Binder edits tried against a Roadblock/LC7 family protein

Target: Roadblock/LC7 family protein, from the TACK group, sequence MSVTQNVNENEEKLLNMILGEIPSSRVAIICDHEGNILWNSIRDNTTSYLTVDETKESLKRSIESWEKRDVLSEKIGKGKYAIVAYDKIKRITVPLPNNHLLFVSLEGEEFGNIQNIMTIVNWVEENMPL
Binder, starting design, 79 residues: DDKIVYYGYNYEKKKFYVYRRIDGKWYKNVFPNVSESLFLKLRKAIKDYYKKNPKGSDSRELRRRLRRLVDEDRRRRRQ

Co-folded model of the target and the binder:
């Protein structure tokens, strides 16, 4: 068994930067274009509101929504992120260049954590090709 | 302190990762050959530990517990 240096290591680093630098981040997941979870990083004492199956179904819905959003990209540019806010958490999804989807669950009311996530994502895409 | 800050699971490589921060430096422990079912047990053990120890500042006992769960699973798979 060998450790792959490129794609998985850089995606791991992306998730680590999010959870390590954004204290309000609870969960960070990377899934493929079919909603299969590839990477799952979880803060040590976060509450689990959703089951694994509920999370997988939510990721599939996000993938379907992003497919519909991509139809408009020729006219208004590439979609950057989508946010769904609930009373207890915010959920952000970000399409990645390698046809994966980043999902992050956040707690708290501040909007600055969304900007912080996108700063990290942009830095990784420029410095650690996915 | 030596608290587990976050943990991760690579579904393709079947590897479980634990990340700790001590005096501003990051440390990583890697557990290979971890099935999804074992990952869920490890996640539960971490959650249960910190529920009972909300101020937990030393992860050594928890990390020994995680190692035991991995070892027990490996023995079961051999049998």
């Amino acid at each position: 068994m060998s450790v792959t240096q490129n794609v998985n290591e850089n995606e791991e680093k992306l998730l680590n930067m999010i959870l390590g630098e954004i204290p309000s981040s609870r969960v960070a997941i990377i899934c493929d274009h079919e909603g299969n979870i590839l990477w799952n990083s979880i803060r040590d004492n976060t509450t689990s509101y959703l089951t694994v199956d509920e999370t997988k179904e939510s990721l599939k819905r996000s993938i379907e929504s992003w497919e519909k959003r991509d139809v408009l990209s020729e006219k208004i540019g590439k979609g950057k992120y989508a946010i769904v806010a609930y009373d207890k958490i915010k959920r952000i999804t970000v399409p990645l260049p390698n046809n994966h989807l980043l999902f992050v669950s956040l707690e708290g009311e501040e909007f600055g954590n969304i900007q912080n996530i996108m700063t990290i994502v942009n830095w990784v895409e420029e410095n650690m090709p996915l | 302190d030596d608290k587990i800050v976050y943990y991760g699971y690579n579904y393709e490589k079947k590897k479980f990762y634990v990340y700790r921060r001590i005096d501003g430096k990051w440390y990583k422990n890697v557990f290979p050959n971890v099935s999804e079912s074992l990952f869920l047990k490890l996640r539960k053990a971490i959650k249960d530990y910190y529920k009972k120890n909300p101020k937990g500042s030393d992860s050594r006992e928890l990390r020994r517990r995680l190692r035991r769960l991995v070892d027990e699973d490996r023995r079961r798979r051999r049998q």

Every structure and every binding effect described here was computed, not measured, so whether any of these designs really binds is unknown.

1. The first candidate carries N10L/Y19H. In the starting design, binder Asn10, on the first strand, lies against target Trp39. Binder Tyr19, on the second strand, hydrogen-bonds to target Glu12 and rests on target Asn16. With both edits in place, the modelled interface deteriorates, and the starting design stays the best. The model no longer settles on a dependable complex, so there are no new contacts to describe. Both edits remove side chains that were in use, and this pair cannot say which loss matters more.

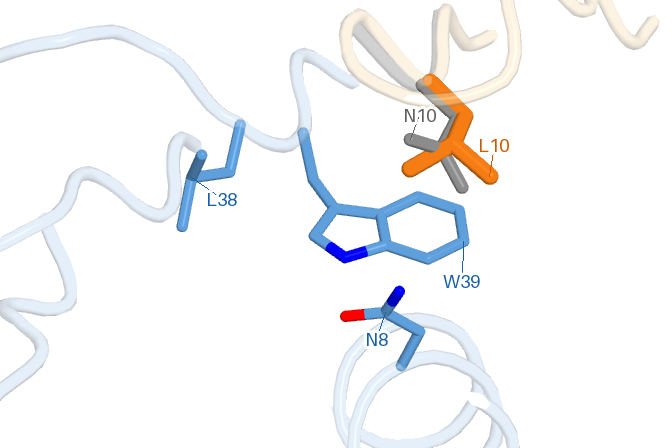
Close-up of N10L, with the old side chain in gray, the new one in orange and the target's Asn8, Leu38 and Trp39 in blue. These views use one predicted model apiece and draw its polar contacts as dashes; only those that persist from model to model count as bonds in the text.

2. The next candidate, V5N/Y9F/Y17W, changes three strand residues of the binder. Val5 and Tyr9 each pair backbone to backbone with the target, at Asp44 and Asn40 respectively, while Tyr17 sits against target Trp39. The modelled interface deteriorates sharply, and the edits are dropped. No reliable placement of the binder emerges. Two of these swaps are modest in size, yet the three arrive together, so the fall cannot be assigned to any one of them.

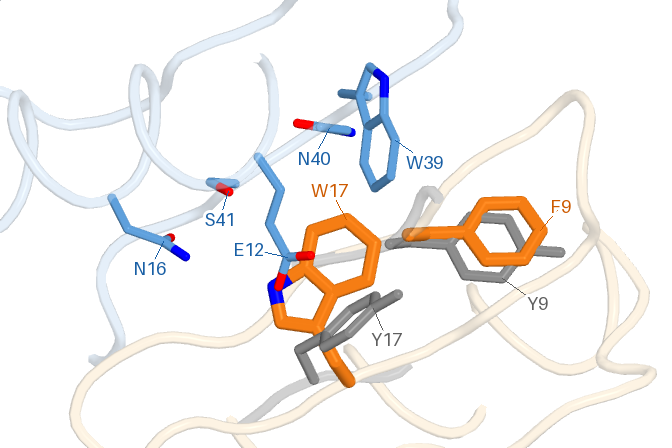
Close-up of Y17W and Y9F, with the target's Glu12, Asn16, Trp39, Asn40 and Ser41.

3. Here a single edit, Y9W, acts on the middle of the binder's first strand. Tyr9 forms a backbone-to-backbone hydrogen bond with target Asn40. Once Trp takes its place, the modelled interface deteriorates by a wide margin, and Tyr9 is kept. The predicted complex is too uncertain to read contacts from. Since any residue but proline could in principle supply that backbone bond, the likelier problem is the side chain: Trp is bulkier than Tyr and may not fit here.

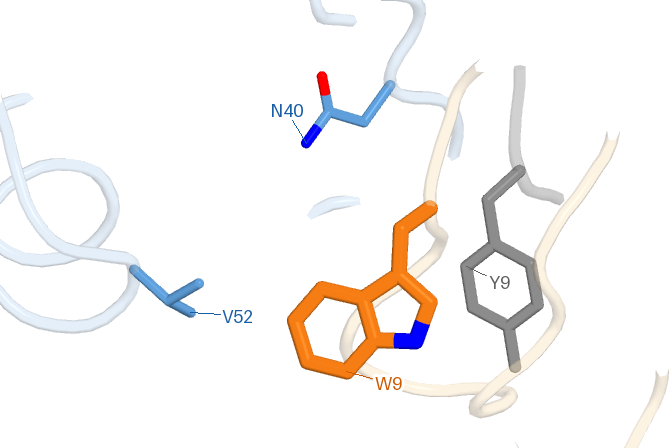
Close-up of Y9W, with the target's Asn40 and Val52.

4. This candidate combines Y6Q/N10L. Binder Tyr6 lies against target Asn16 and Leu19, and binder Asn10 against target Trp39. The result is a large loss: the modelled interface deteriorates far below that of the best design so far, which stands. Again the binder has no trustworthy position on the target. Gln lacks the aromatic ring that Tyr6 offers to Leu19, which may contribute, but N10L is present too and the two effects are not separated.

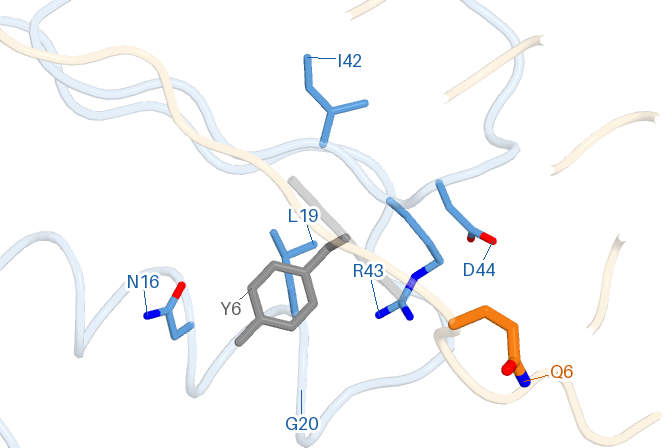
Close-up of Y6Q, the variant laid onto the earlier design's pose, with the target's Asn16, Leu19, Gly20, Ile42, Arg43 and Asp44.

5. N10L now stands alone. As before, the residue being replaced is the binder's Asn10, in contact with target Trp39. The modelled interface deteriorates, plainly though not drastically, and Asn10 remains. No contacts can be given for Leu10, because the predicted pose is unreliable. Leu is greasy enough to sit beside a Trp, so what is missed may be the polar amide of Asn.

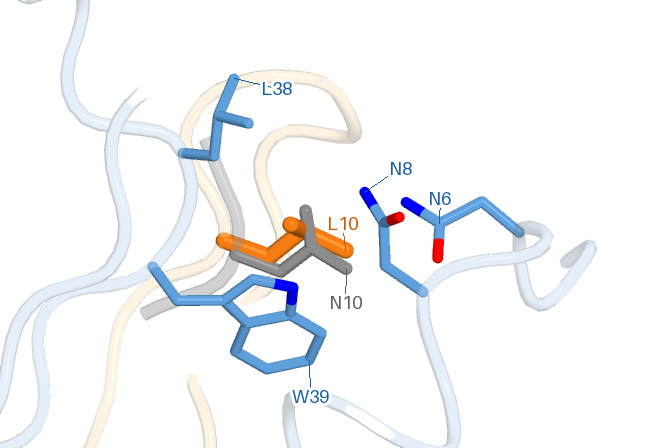
Close-up of N10L, with the target's Asn6, Asn8, Leu38 and Trp39.

6. Y19E/F39V pairs a strand edit with a helix edit. Binder Tyr19 hydrogen-bonds to target Glu12 and rests on target Asn16; binder Phe39, on the first helix, only grazes target Asn40 and Ile42. The modelled interface deteriorates severely, and neither edit is carried forward. The complex is not resolved with any confidence. Placing Glu19 near the target's own Glu12 would set two negative charges close together, a plausible cause, although F39V may share in the loss.

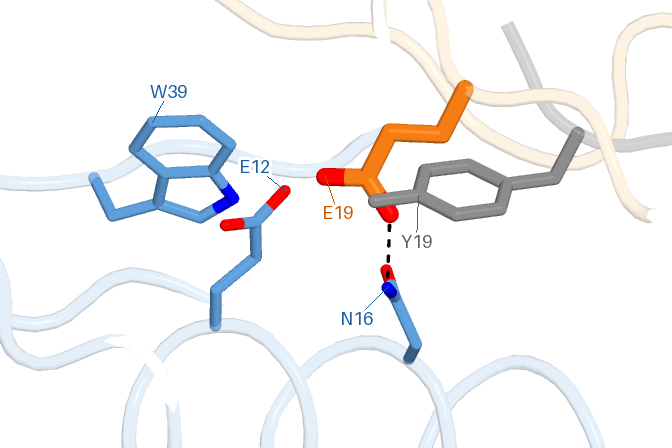
Close-up of Y19E, with the target's Glu12, Asn16 and Trp39.

7. The edits Y11W/E12Q fall on neighbouring loop residues of the binder. Tyr11 touches target Ile37, Leu38 and Asn40 and shares a backbone-to-backbone hydrogen bond with Leu38. The binder's Glu12 hydrogen-bonds to target Asn8. For this pair, the modelled interface deteriorates heavily, and the best design so far is unchanged. What replaces the old contacts is unclear, as the prediction is not firm. Tyr11 is well surrounded, so the larger Trp may be hard to accommodate, but the pair leaves the cause open.

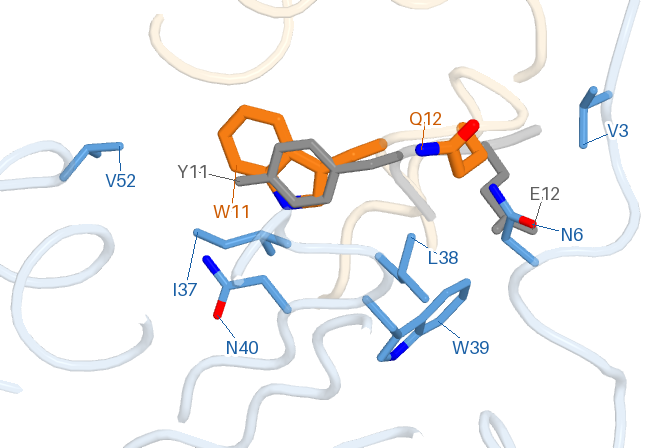
Close-up of Y11W and E12Q, with the target's Val3, Asn6, Ile37, Leu38, Trp39, Asn40 and Val52.

8. V5R/N33G/R65Y spreads three edits across the binder. Val5 pairs through its backbone with target Asp44, whereas Asn33, in a loop, and Arg65, on the second helix, have no lasting contact with the target. The modelled interface improves, and all three edits are carried forward. Arg5 keeps the backbone bond to Asp44, Gly33 and Tyr65 remain away from the target, and binder Tyr50 loses its contact with Asp44. Nothing in these contacts explains the gain, and it belongs to the three edits jointly.

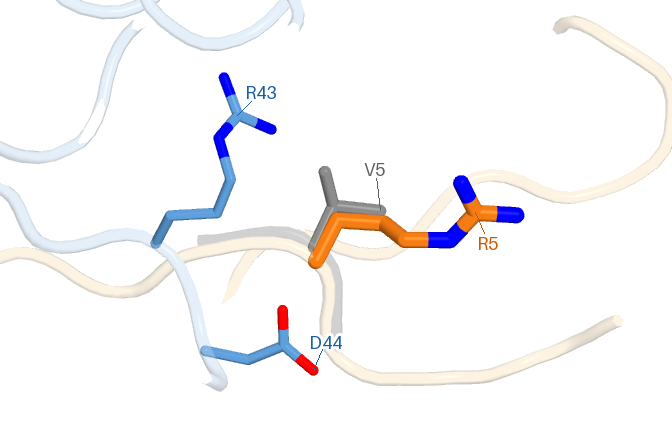
Close-up of V5R, with the target's Arg43 and Asp44.

9. Built on that design, Y7W/N10D/Y11F alters three residues in or beside the binder's first strand. Tyr7 pairs backbone to backbone with target Ile42 and touches Ile42 and Asp44. Asn10 lies against target Trp39. Tyr11 reaches target Ile37, Leu38, Trp39 and Asn40, and bonds through its backbone to Leu38. The modelled interface deteriorates steeply, so the edits are set aside. The binder cannot be placed with confidence, and with three contact residues changed at once, no single culprit can be named.

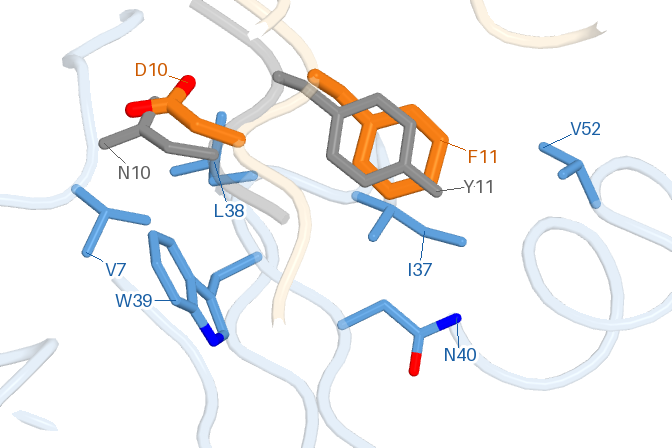
Close-up of Y11F and N10D, with the target's Val7, Ile37, Leu38, Trp39, Asn40 and Val52.

10. G8Q gives a side chain to a first-strand position that had none. Binder Gly8 merely brushes target Trp39, Asn40 and Ser41. With Gln there, the modelled interface improves greatly, and G8Q joins the best design so far. Gln8 hydrogen-bonds to target Asn16 and Ser41 and rests on Trp39 and Ser41. Nearby, binder Glu12 now touches target Leu38 and binder Phe39 touches target Asn40, while binder Tyr11 gives up Asn40. The likely reason is simple: a polar amide now meets polar neighbours where Gly had nothing to offer.

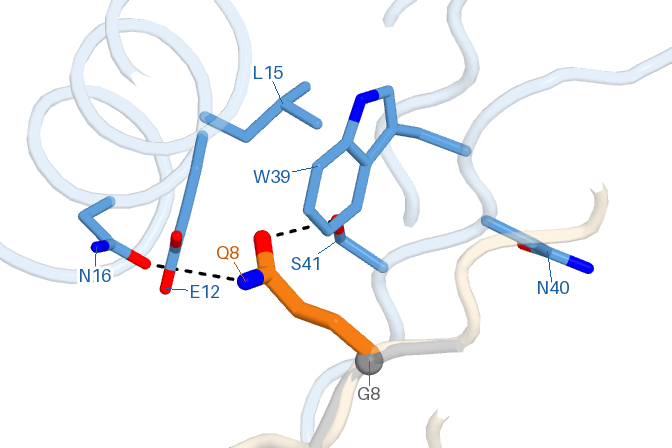
Close-up of G8Q, with the target's Glu12, Leu15, Asn16, Trp39, Asn40 and Ser41.

11. The pair K3R/Y27E follows. Binder Lys3, in a loop near the start of the chain, forms a salt bridge with target Asp44; binder Tyr27, on the third strand, has no steady contact with the target. The modelled interface improves, and both edits are kept. Arg3 preserves the salt bridge, as its positive charge would allow, and Glu27 still touches nothing on the target. Elsewhere, binder Tyr11 regains target Asn40, Tyr19 adds a hydrogen bond to Asn16, and Lys47 gains one to Ser48. Which of the two edits brings the benefit is not resolved.

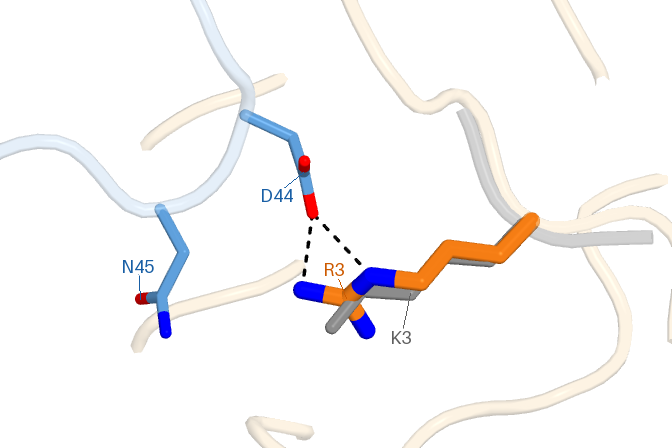
Close-up of K3R, with the target's Asp44 and Asn45.

12. K28Q tests a charged contact on the binder's third strand, where Lys28 forms a salt bridge with target Glu12. The modelled interface holds level, so the best design so far keeps its Lys. Gln28 replaces the salt bridge with a hydrogen bond to the same Glu12. A neutral polar group can evidently still serve this acidic residue in the model, which may be why the loss of charge costs so little.

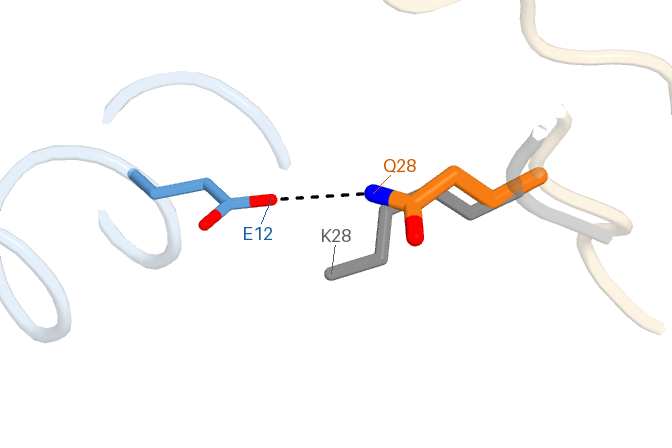
Close-up of K28Q, with the target's Glu12.

13. In Y7L, an aromatic residue on the first strand gives way to an aliphatic one. Binder Tyr7 pairs backbone to backbone with target Ile42 and also rests against it. The modelled interface stays about where it was, and Tyr7 is retained. Leu7 keeps both the backbone bond and the contact with Ile42, though binder Tyr11 loses its touch on target Asn40. Since Leu is also hydrophobic, it probably suits Ile42 about as well as Tyr does.

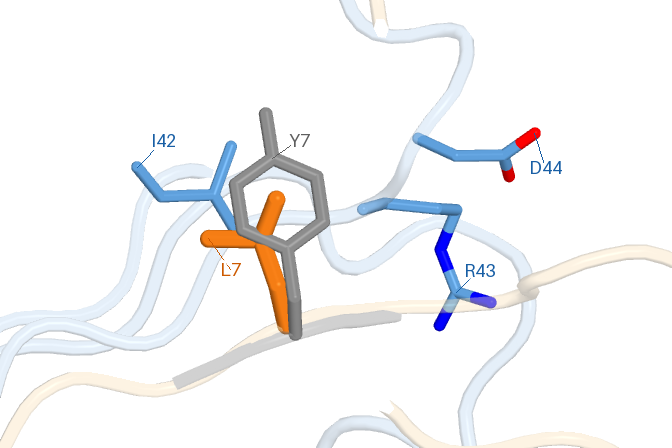
Close-up of Y7L, with the target's Ile42, Arg43 and Asp44.

14. Y6S trims another first-strand Tyr. In the current design, binder Tyr6 hydrogen-bonds to target Asn16 and rests on target Leu19. The modelled interface deteriorates, and Tyr6 stays. Ser6 makes only glancing contact with the target. Binder Gln8 picks up a hydrogen bond to the backbone of target Glu12 and binder Tyr17 now touches Glu12, but Tyr19 loses its bond to Asn16 and binder Glu36 its salt bridge with target Lys56. Ser is probably too small to replace what the Tyr ring provides.

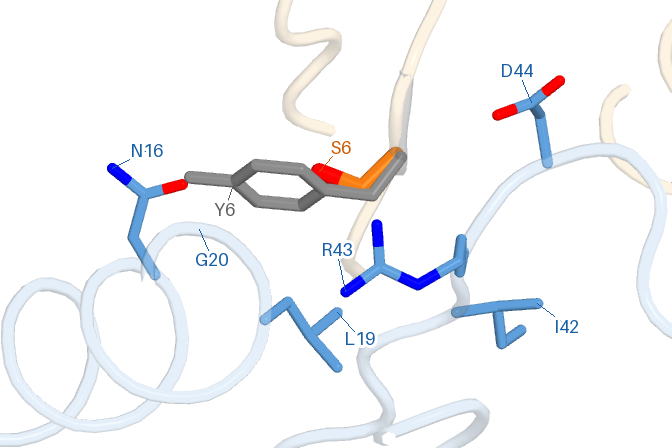
Close-up of Y6S, with the target's Asn16, Leu19, Gly20, Ile42, Arg43 and Asp44.

15. Y50A cuts back a side chain on the binder's first helix, where Tyr50 lies against target Asp44 and Asn45. There is no real change: the modelled interface is neither better nor worse, and the edit is not adopted. Ala50 still touches Asn45 but no longer reaches Asp44. The Tyr ring seems to add little at this spot.

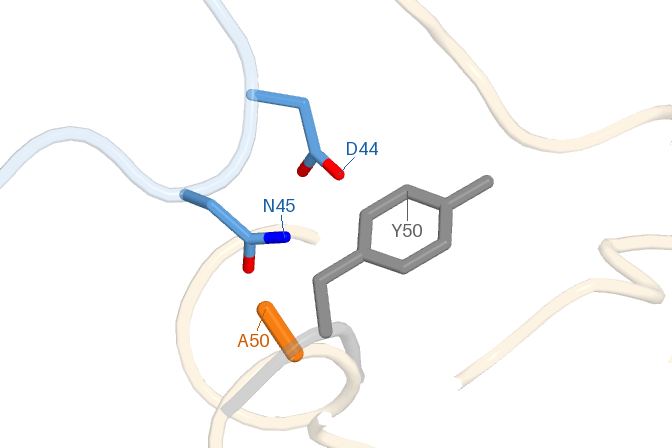
Close-up of Y50A, with the target's Asp44 and Asn45.

16. I4K/N10M/P54Y makes three edits at once. Binder Ile4 and Pro54, both in loops, sit at the fringe, lightly touching target Asp44 and Asn45 respectively; binder Asn10 lies against target Trp39. The modelled interface deteriorates drastically, and none of the three is kept. The prediction gives no pose worth interpreting. Met, like Leu, lacks the amide of Asn10, but the other two edits may be equally to blame.

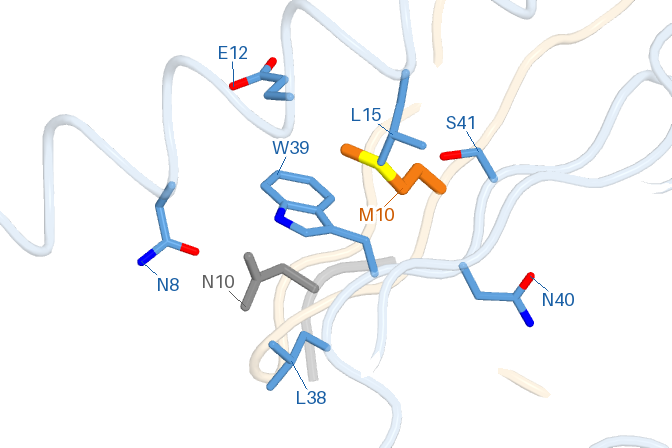
Close-up of N10M, the variant laid onto the earlier design's pose, with the target's Asn8, Glu12, Leu15, Leu38, Trp39, Asn40 and Ser41.

17. Q8G returns a first-strand position to Gly. Binder Gln8 hydrogen-bonds to target Asn16 and Ser41 and rests on Ser41. Without it, the modelled interface deteriorates, and Gln8 stays. Gly8 only skims target Trp39, Asn40 and Ser41, and binder Tyr19 loses its hydrogen bond to Asn16. Together with G8Q, this points to the Gln side chain itself as a source of the predicted gain.

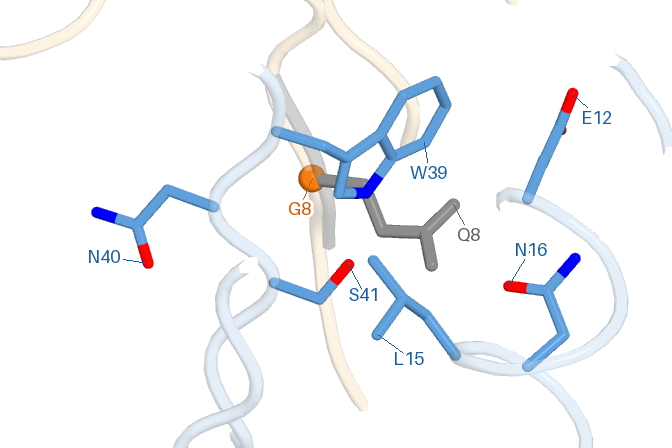
Close-up of Q8G, with the target's Glu12, Leu15, Asn16, Trp39, Asn40 and Ser41.

The overall best is the design reached with K3R/Y27E. It differs from the start by K3R/V5R/G8Q/Y27E/N33G/R65Y, and its modelled interface is far better than the starting one.

Binder, final design: DDRIRYYQYNYEKKKFYVYRRIDGKWEKNVFPGVSESLFLKLRKAIKDYYKKNPKGSDSRELRRYLRRLVDEDRRRRRQ

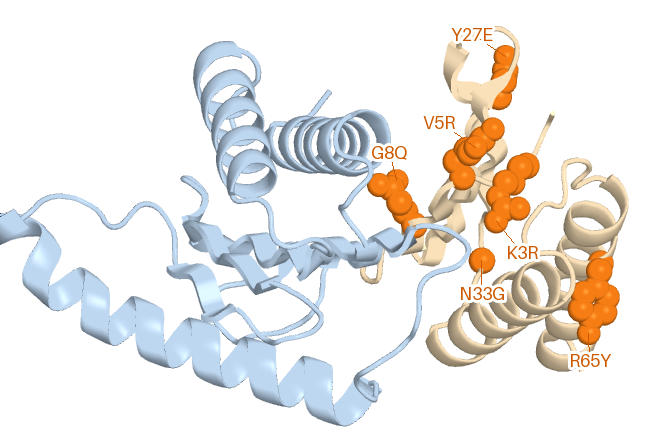
The whole final complex, with the target in pale blue, the binder in pale orange and the side chains that differ from the start as orange spheres.

What this target wants from a binder, as far as the predictions go, is a first strand that pairs with the target's strand from Leu38 to Arg43 and the adjoining Asp44, with well-chosen side chains along it. The clearest single lesson is at binder position 8: Gln, able to hydrogen-bond with target Asn16 and Ser41, is favored over Gly in both directions of the swap. Position 6 favors Tyr, which serves Asn16 and Leu19; Ser is predicted to be weaker, and Gln fares badly in company with N10L. Position 9 favors Tyr over the bulkier Trp. Position 10 favors Asn beside target Trp39: Leu alone is worse, and Met and Asp appear only in combinations that fail.

Other positions allow more freedom. At position 7, Leu does as well as Tyr, so a hydrophobic residue facing Ile42 seems to be enough; Trp was tried only alongside other edits. At position 28, either Lys or Gln can satisfy target Glu12, and position 50 tolerates Ala. Near target Asp44, a positive charge at position 3 is a sensible choice, and both Lys and Arg form the salt bridge there. Arg at position 5 belongs to a helpful set, but its own share is unknown.

Tyr11, Tyr17 and Tyr19 are best left alone for now, since every candidate that changes one of them loses ground, though always with other edits present. The predictions advise against adding negative charge near target Glu12, a caution that rests on one paired candidate, and against altering several first-strand contacts at once, which costs predicted binding and hides the cause.